Designing an antibody Fv against a NIL domain-containing protein

This site on a NIL domain-containing protein poses a problem of mixed chemistry. Its largely helical surface sets positive and negative side chains close together around a small nonpolar patch. A binder has to cover that patch while making up for the water it strips from the charged groups nearby.

Target sequence: MEKGMKLKVRKELDGRQQSNIIKLKGSLISKGYTEIIHILDQDDEFHINSFDIEMGTAGEVQEFITAFIAREQLEDSISIFK

Starting Fv: VH: QVQLQESGPGLVKPSETLSLTCTVSGFSVSDYELHWVRQAPGKGLEWLGVIDPDGVTKYNTPFTSRLTISVDTSKNQFSLKLSSVTAADTAVYYCARADAFPIDHWGQGTLVTVSS VL: EIVLTQSPDFQSVTPKEKVTITCRASQSVLSLLHWYQQKPDQSPKLLIKHASKLASGIPSRFSGSGSGTDFTLTINSLEAEDAATYYCQQGFRFPLTFGQGTKLEIK

Predicted starting complex, target first:
């Protein structure tokens, strides 16, 4: 039915990284992949962004996130957390 | 019904600026990635650039000094300007849109010939 | 820049046969490889998105496969209207790039 997905996000971001990560998260909501994203403290370097998705869309959501990260060169600031 | 239509002069003189407009219907230019792609006669497709909903542009490397893509949200249009054209810029020019990553709709294309 | 190399450049094919076109990327593009069909004097049309997903309205005789660097477009029972040029395109990194095209003709 639903699956939890987590993104590991660096706490220190430049303006470009911050703007694009906000844009990615907004897109997840506006495209209907999720309704709310929770931000959890992980450690001194990272937050965890946690949200639920429909099980049948998990592959589609993963591809969307991965492509966005690659296109905006965000590999050092955000990644999908297992 | 999503539609995109290119318009502009079909003949441009060398060294001048090629200027095209894409008029869209069935969607807002502020909600999609908007692309320009061209195809020289008998040749393959060449990506020129994109403008996203935030107004951020990305251009293909050979065009970074000559290409401008812009949006007019009040007219629901976006445009291309390519300066300092030569005969090598003769091509069919397509406007197109994407939602996220694949280009899903293309304009009809317009031939622009660069000739004296 | 990611270079996409298609094979073959040209193929003449008999109706109802299976056709395979390949696309090889110079570096991994994950599954972000799309296929377009362009008939003579027409605009390109999205055929396959994300390596393997049929675009809306595309007949099921078309299929796509692959990930990483090696991708395949398959037409399982060729029809006369499938005579066209086929392009792969990667959406992984800017600049976006197309393969050089594969032209299919019907014998």
């Amino acid at each position: 039915m639903e699956k939890g997905m987590k993104l590991k996000v660096r706490k220190e971001l430049d303006g470009r990284q911050q703007s694009n990560i906000i844009k990615l998260k907004g897109s997840l909501i506006s495209k209907g992949y999720t309704e709310i994203i929770h931000i959890l403290d992980q450690d001194d370097e990272f937050h965890i962004n946690s949200f639920d998705i429909e099980m049948g869309t998990a592959g589609e959501v993963q591809e969307f996130i991965t492509a966005f990260i690659a296109r905006e060169q965000l590999e050092d600031s955000i990644s999908i957390f297992k | 019904q999503v539609q995109l239509q290119e318009s502009g002069p079909g003949l441009v003189k060398p060294s001048e600026t090629l200027s095209l407009t894409c008029t869209v219907s069935g969607f807002s230019v502020s909600d999609y990635e908007l692309h320009w792609v061209r195809q020289a006669p008998g040749k393959g497709l060449e990506w020129l650039g994109v403008i996203d909903p935030d107004g951020v542009t990305k251009y293909n490397t050979p065009f970074t000094s000559r290409l401008t893509i812009s949006v007019d949200t009040s007219k629901n249009q976006f445009s291309l300007k390519l300066s300092s054209v030569t005969a090598a810029d003769t091509a069919v020019y397509y406007c197109a849109r994407a939602d996220a990553f694949p280009i899903d709709h293309w304009g009809q294309g317009t031939l622009v010939t660069v000739s004296s | 820049e990611i270079v996409l190399t298609q094979s073959p450049d040209f193929q003449s094919v008999t109706p109802k046969e299976k056709v395979t076109i390949t696309c090889r990327a110079s570096q991994s593009v994950l599954s972000l490889l799309h296929w377009y069909q362009q008939k003579p004097d027409q605009s390109p049309k999205l055929l396959i998105k994300h390596a393997s997903k049929l675009a809306s309205g595309i007949p099921s005789r078309f299929s796509g496969s692959g990930s990483g660097t090696d991708f395949t477009l398959t037409i399982n029972s060729l029809e006369a209207e499938d005579a066209a040029t086929y392009y792969c395109q990667q959406g992984f990194r800017f600049p976006l790039t197309f393969g050089q095209g594969t032209k299919l003709e019907i014998k």

Every structure and every effect on binding described here comes from computation, not experiment. Binder residues are marked VH or VL, for the heavy and light variable domains, and unmarked residues belong to the target. Numbering is sequential along each chain. Each trial makes one change to the running best, which at first is the starting Fv.

1. VH Asp52Thr changes a CDR-H2 aspartate that forms a salt bridge with the target's Lys23. Think of this change as a downgrade to predicted binding. The variant cannot be placed on the target with confidence, so its contacts are unknown. A plausible reason for the loss is that neutral threonine gives up a charge pair and offers none in exchange. The starting Fv remains the running best.

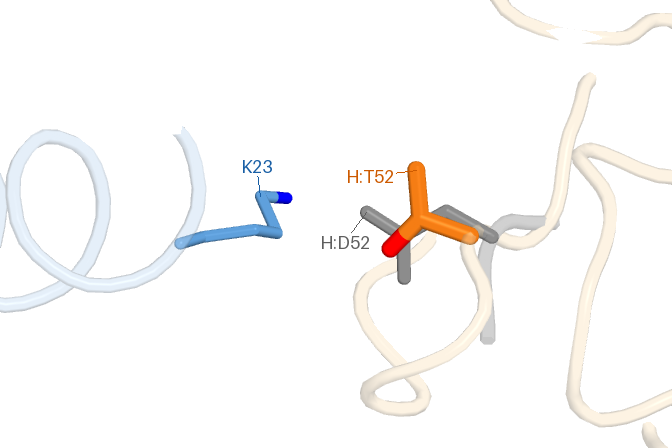
VH Asp52Thr is shown near the target's Lys23, with the old side chain in gray, the new one in orange and the target residue in blue. Throughout, dashed lines are the polar contacts of just the one model drawn; the text follows the consensus of the predictions, so the two can differ.

2. VL Gly91Asn adds a side chain in CDR-L3, where the glycine backbone hydrogen-bonds to Arg71. This variant is predicted to bind about as tightly as the running best. The asparagine only grazes Arg71 and the backbone bond is gone, while VH Glu33 gains a salt bridge to the same arginine. The loss and the gain may roughly cancel. The change is not carried forward.

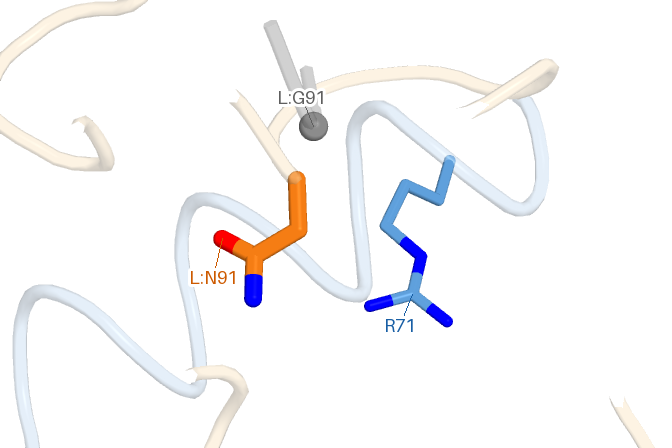
VL Gly91Asn is shown with the target's Arg71.

3. VL Ser31Asp replaces a CDR-L1 serine that hydrogen-bonds to Glu63. The variant is expected to associate with the target less readily than the running best. No reliable structure emerges, but chemistry suggests a cause: a serine hydroxyl can donate a hydrogen bond to glutamate, whereas a charged aspartate cannot and would also repel it. Serine stays.

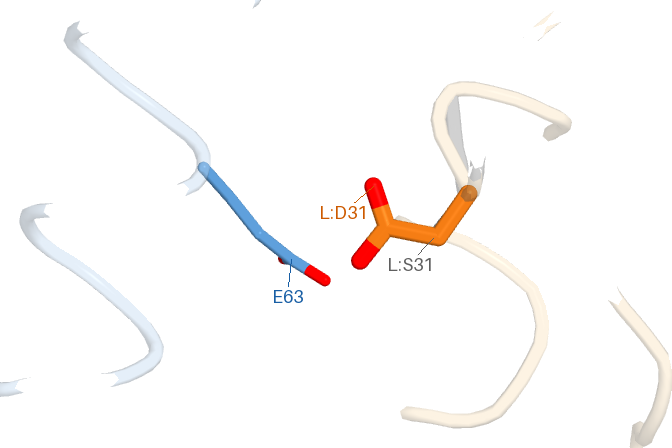
VL Ser31Asp is laid onto the earlier design's pose, beside the target's Glu63.

4. VL Ser31Glu puts a longer acid in place of the same serine, the hydrogen-bond partner of Glu63. Should this change be made, recognition of the target is predicted to deteriorate. The bound arrangement is again uncertain. Glutamate's extra carbon adds reach, but presumably solves neither the missing donor nor the meeting of two negative charges. The running best is unchanged.

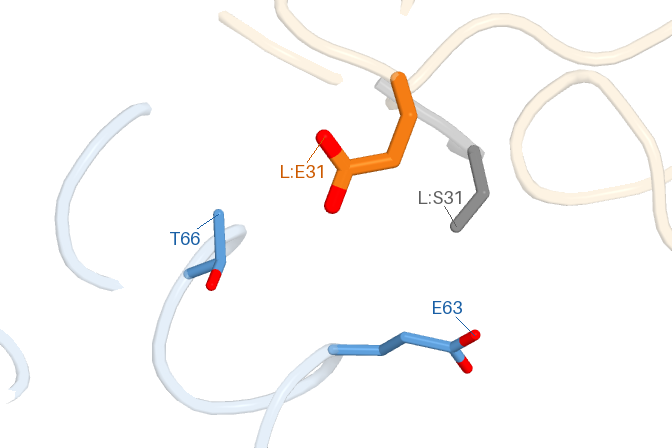
VL Ser31Glu is shown with the target's Glu63 and Thr66.

5. VH Asp99Gln exchanges a CDR-H3 aspartate, salt-bridged to Lys31, for a longer, neutral amide. Introduced into the binder, it lowers the predicted affinity. The modelled complex is too uncertain to show what the glutamine touches. An amide can accept a hydrogen bond from lysine but lacks the attraction of a full charge, which may account for the result. Aspartate is retained.

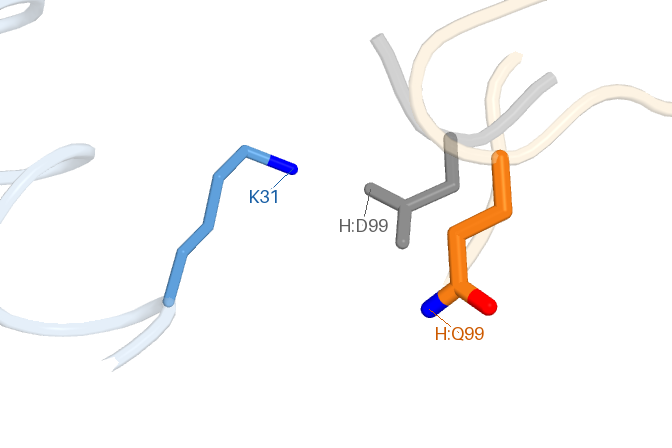
VH Asp99Gln is shown with the target's Lys31.

6. VH Ala100Asp alters the next CDR-H3 residue, which rests against Phe64 and hydrogen-bonds to Arg71 through its backbone. The computed verdict is an improvement. Aspartate keeps the contact with Phe64 and engages Arg71 through a salt bridge in place of the backbone bond. The likely benefit is a negative charge brought to a part of the target that presents positive ones. This variant becomes the running best.

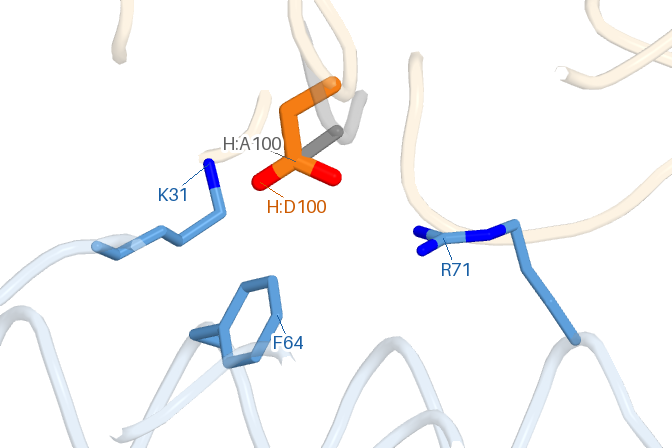
VH Ala100Asp is shown with the target's Lys31, Phe64 and Arg71.

7. VL Ser31Tyr replaces a serine that, in the new running best, hydrogen-bonds to Glu63 through both its backbone and its side chain. Think of this as a large downgrade to predicted binding. No trustworthy placement of the variant is found. Tyrosine also has a hydroxyl, but carries it at the far end of a bulky ring, probably too far out to do the same job. The change is dropped.

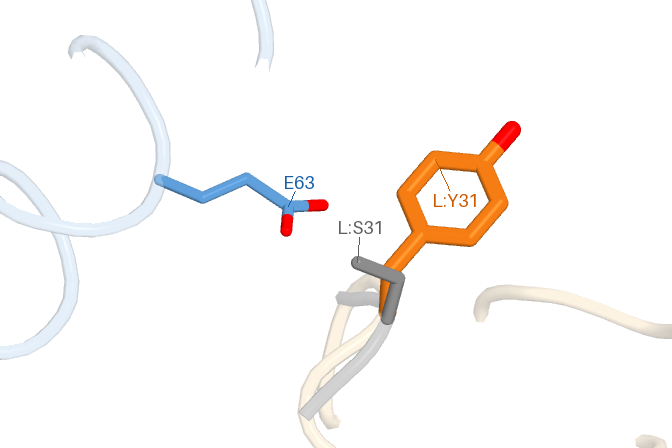
VL Ser31Tyr is laid onto the earlier design's pose, beside the target's Glu63.

8. VL Ser31Asn offers a compact, neutral amide where serine makes its hydrogen bonds to Glu63. This variant is predicted to bind more loosely than the running best, and its contacts cannot be assigned with confidence. Asparagine can donate hydrogen bonds and brings no repelling charge, so the result suggests that size and geometry matter here as well as polarity. Serine is kept.

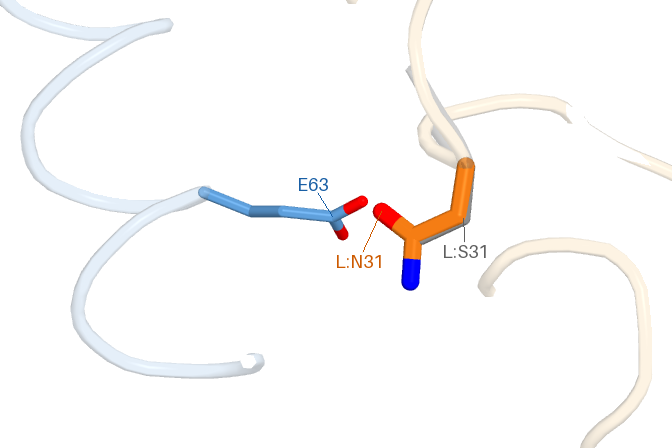
VL Ser31Asn is superimposed on the earlier design's pose, with the target's Glu63.

9. VL Gly91Ser adds a small hydroxyl-bearing side chain to the glycine whose backbone bonds to Arg71. The variant is expected to associate with the target far more readily than the running best. The backbone bond survives, VH Glu33 gains a salt bridge to Arg71, and VL Leu32 settles against Glu63, although VH Asp100 loses its bridge to Arg71. Asparagine at this position also brings in VH Glu33, so serine's advantage may lie in allowing that rearrangement while preserving the backbone bond. The change joins VH Ala100Asp in the running best.

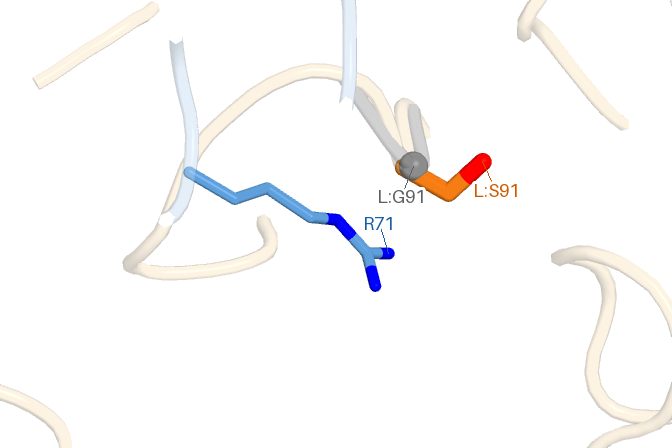
VL Gly91Ser is shown with the target's Arg71.

10. VH Phe101Leu removes a CDR-H3 aromatic ring that lies against Phe64, Ala67 and Arg71. Introduced into the binder, it compromises the predicted affinity. Leucine keeps only a glancing contact with Arg71. Although still hydrophobic, it apparently lacks the reach and broad face needed to span this stretch of helix. Phenylalanine stays.

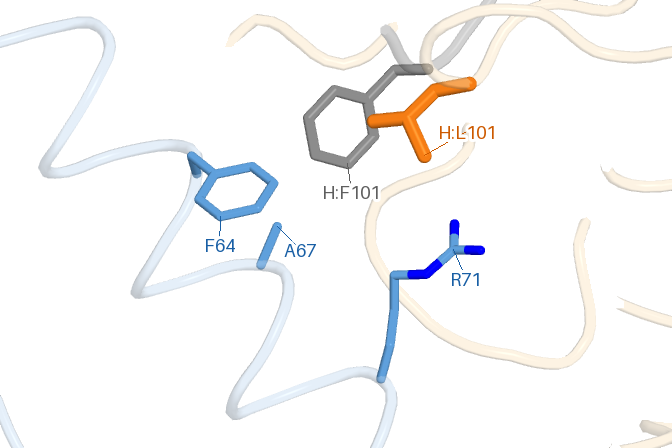
VH Phe101Leu is shown with the target's Phe64, Ala67 and Arg71.

11. VH Phe101Ile substitutes an isomer of leucine for the same ring over Phe64, Ala67 and Arg71. The computed result is a large setback. Isoleucine makes no consistent contact with the target, and the salt bridge from VH Glu33 to Arg71 disappears too. Branching next to the backbone may fit this loop poorly and unsettle the neighbors of Arg71, which would explain a cost beyond the lost packing. The running best stands.

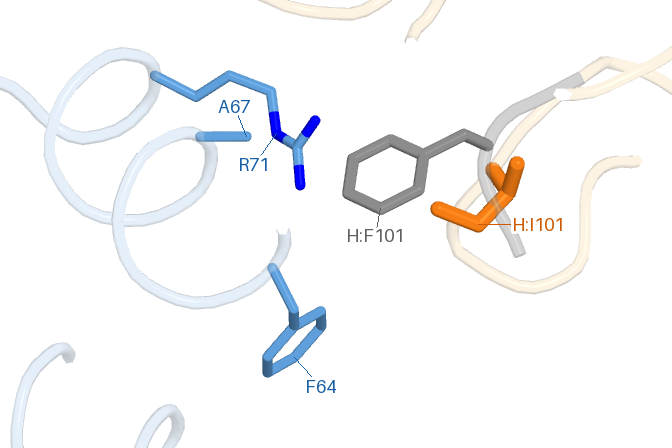
VH Phe101Ile is shown with the target's Phe64, Ala67 and Arg71.

12. VL Leu30His changes a CDR-L1 leucine that sits against Glu63 and Thr66. Should this change be made, recognition is predicted to deteriorate sharply. Histidine still meets Thr66 but no longer Glu63. A flat, polar ring may be a poorer match than leucine for the nonpolar parts of these side chains, though the lost contact alone does not clearly explain so large an effect. Leucine is retained.

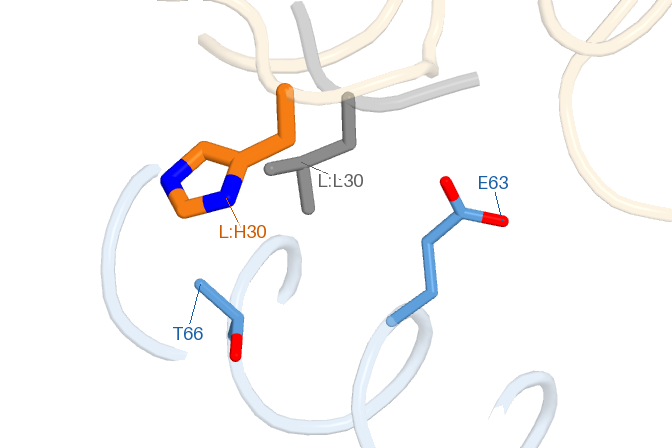
VL Leu30His is shown with the target's Glu63 and Thr66.

13. VL Ser31Leu puts a nonpolar residue where serine holds Glu63 by backbone and side-chain hydrogen bonds. Think of it as a major downgrade to modelled binding. The calculation yields no dependable view of the complex. Leucine cannot replace the hydroxyl's bond, and its bulk may crowd the glutamate or screen it from water. The change is set aside.

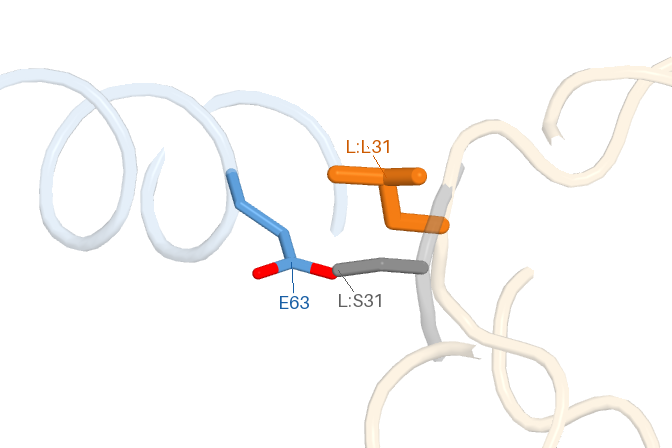
VL Ser31Leu is shown with the target's Glu63.

14. VL Ser31Val brings a smaller nonpolar side chain to the same hydrogen-bonding position opposite Glu63. This variant is predicted to bind far more loosely than the running best, and how it sits on the target is unresolved. Valine is nearer to serine in size, but it is branched and has no side-chain donor, so modest size alone seems insufficient. Serine remains.

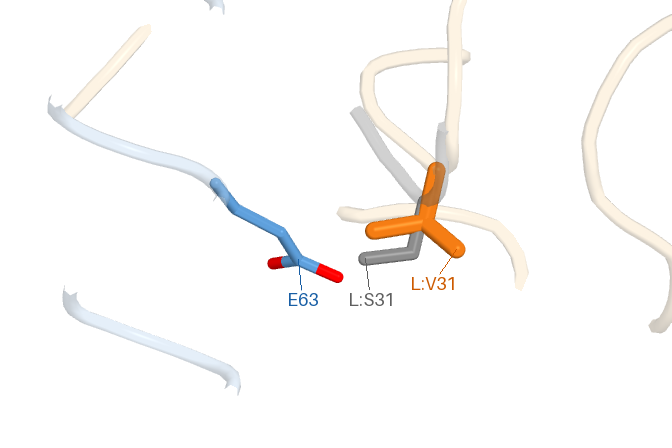
VL Ser31Val is shown with the target's Glu63.

15. VL Ser31Glu again replaces the serine bonded to Glu63, now in a binder carrying VH Asp100 and VL Ser91. The variant is expected to associate far less readily than the running best. This time the contacts can be read: the backbone hydrogen bond persists, the side-chain bond is lost, and the new carboxylate lies close to that of Glu63. This supports the inference that an acid here trades a favorable bond for repulsion. The change is not kept.

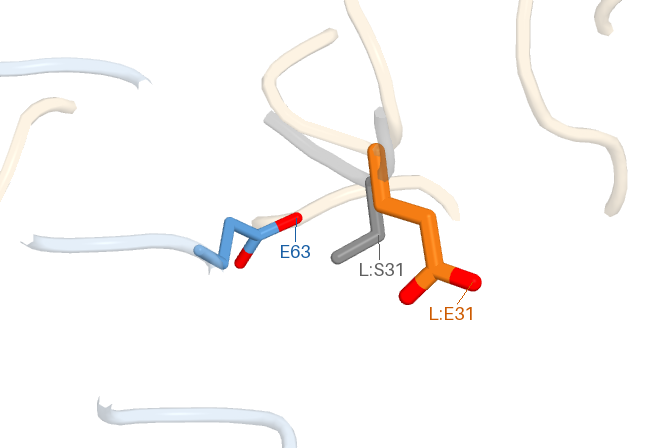
VL Ser31Glu is shown with the target's Glu63.

16. VL Phe92Leu replaces a CDR-L3 ring that covers Thr66, Ala67 and Ala70. Introduced into the binder, it reduces the predicted affinity. Leucine still touches both alanines but loses Thr66, while VL Leu32 gains contact with Ala67. Alanines leave a helix face fairly flat, and a broad ring probably covers it better than the two leucines together. Phenylalanine is kept.

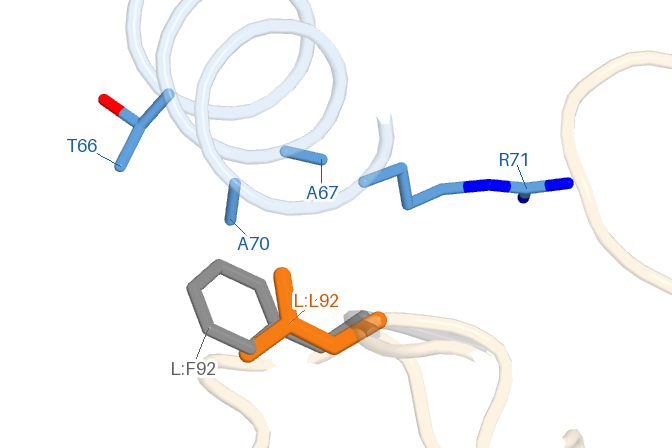
VL Phe92Leu is shown with the target's Thr66, Ala67, Ala70 and Arg71.

17. VH Asp52Arg reverses the charge of the CDR-H2 aspartate paired with Lys23. In sum, the change is computed to be about neutral. Arginine gives up Lys23 and forms a salt bridge with Glu72, while coming close to the positive charge of Arg71. The new pair may offset both costs, an exchange unavailable to threonine in the first trial. With no clear gain, the running best keeps aspartate.

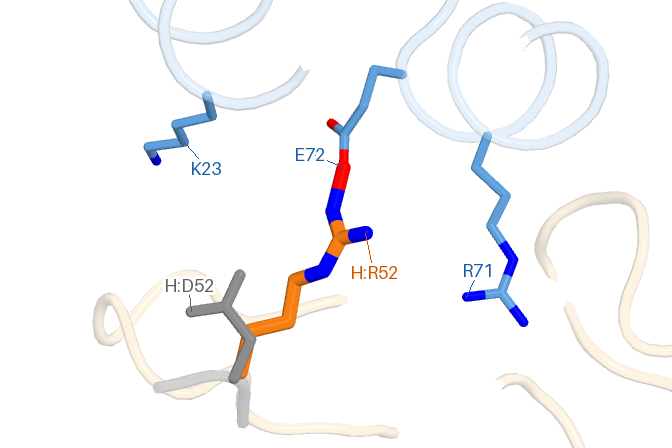
VH Asp52Arg is shown with the target's Lys23, Arg71 and Glu72.

18. VL Leu96Glu places an acid in CDR-L3, where leucine only brushes Arg71. Should this change be made, recognition of the target is predicted to improve. Glutamate forms a salt bridge with Arg71, which also keeps its bridge to VH Glu33. Arginine's guanidinium group can donate hydrogen bonds in several directions, so the gain probably comes from turning a marginal contact into another charged partnership. The change is carried forward.

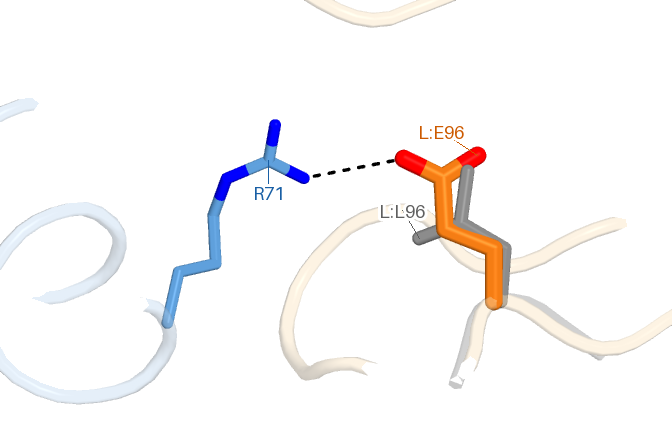
VL Leu96Glu is shown with the target's Arg71.

The best design overall combines VH Ala100Asp, VL Gly91Ser and VL Leu96Glu. It is predicted to bind far better than the starting Fv, and its interface is modelled with confidence.

Final Fv: VH: QVQLQESGPGLVKPSETLSLTCTVSGFSVSDYELHWVRQAPGKGLEWLGVIDPDGVTKYNTPFTSRLTISVDTSKNQFSLKLSSVTAADTAVYYCARADDFPIDHWGQGTLVTVSS VL: EIVLTQSPDFQSVTPKEKVTITCRASQSVLSLLHWYQQKPDQSPKLLIKHASKLASGIPSRFSGSGSGTDFTLTINSLEAEDAATYYCQQSFRFPETFGQGTKLEIK

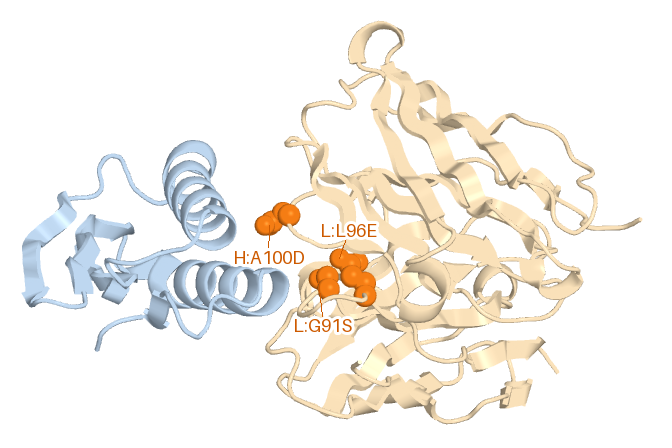
The whole final complex is shown with the target in pale blue, the binder in pale orange and the side chains that differ from the start as orange spheres.

The predictions favor a binder organized around the target's Arg71, with acids at VH 33 and VL 96 to pair with it and a small serine at VL 91 whose backbone bonds to it. They also favor aspartate over alanine at VH 100, although its partner shifts: in the final model it pairs with Lys31 and lies near the like-charged Glu60. VH Asp99, preferred to glutamine in the starting Fv, no longer shows its own bridge to Lys31.

For packing, the predictions favor phenylalanine at VH 101, across Phe64, Ala67 and Arg71, and at VL 92, across Thr66, Ala67 and Ala70. Beside Glu63 they favor leucine at VL 30 and the small hydrogen-bond donor serine at VL 31. VH 52 appears to need a charged partner, with aspartate reaching Lys23 or arginine reaching Glu72. Salt bridges from VH Asp54 to Lys23, VH Lys58 to Glu72 and VL Arg93 to Glu75 also appear, as does VL Phe94 against Arg71, but no trial tests them.

The changes the predictions disfavor are replacing the rings at VH 101 or VL 92 with aliphatic side chains, neutralizing a paired charge without supplying a new interaction, putting histidine at VL 30, and giving VL 31 a side chain larger than serine, whether acidic, polar or nonpolar.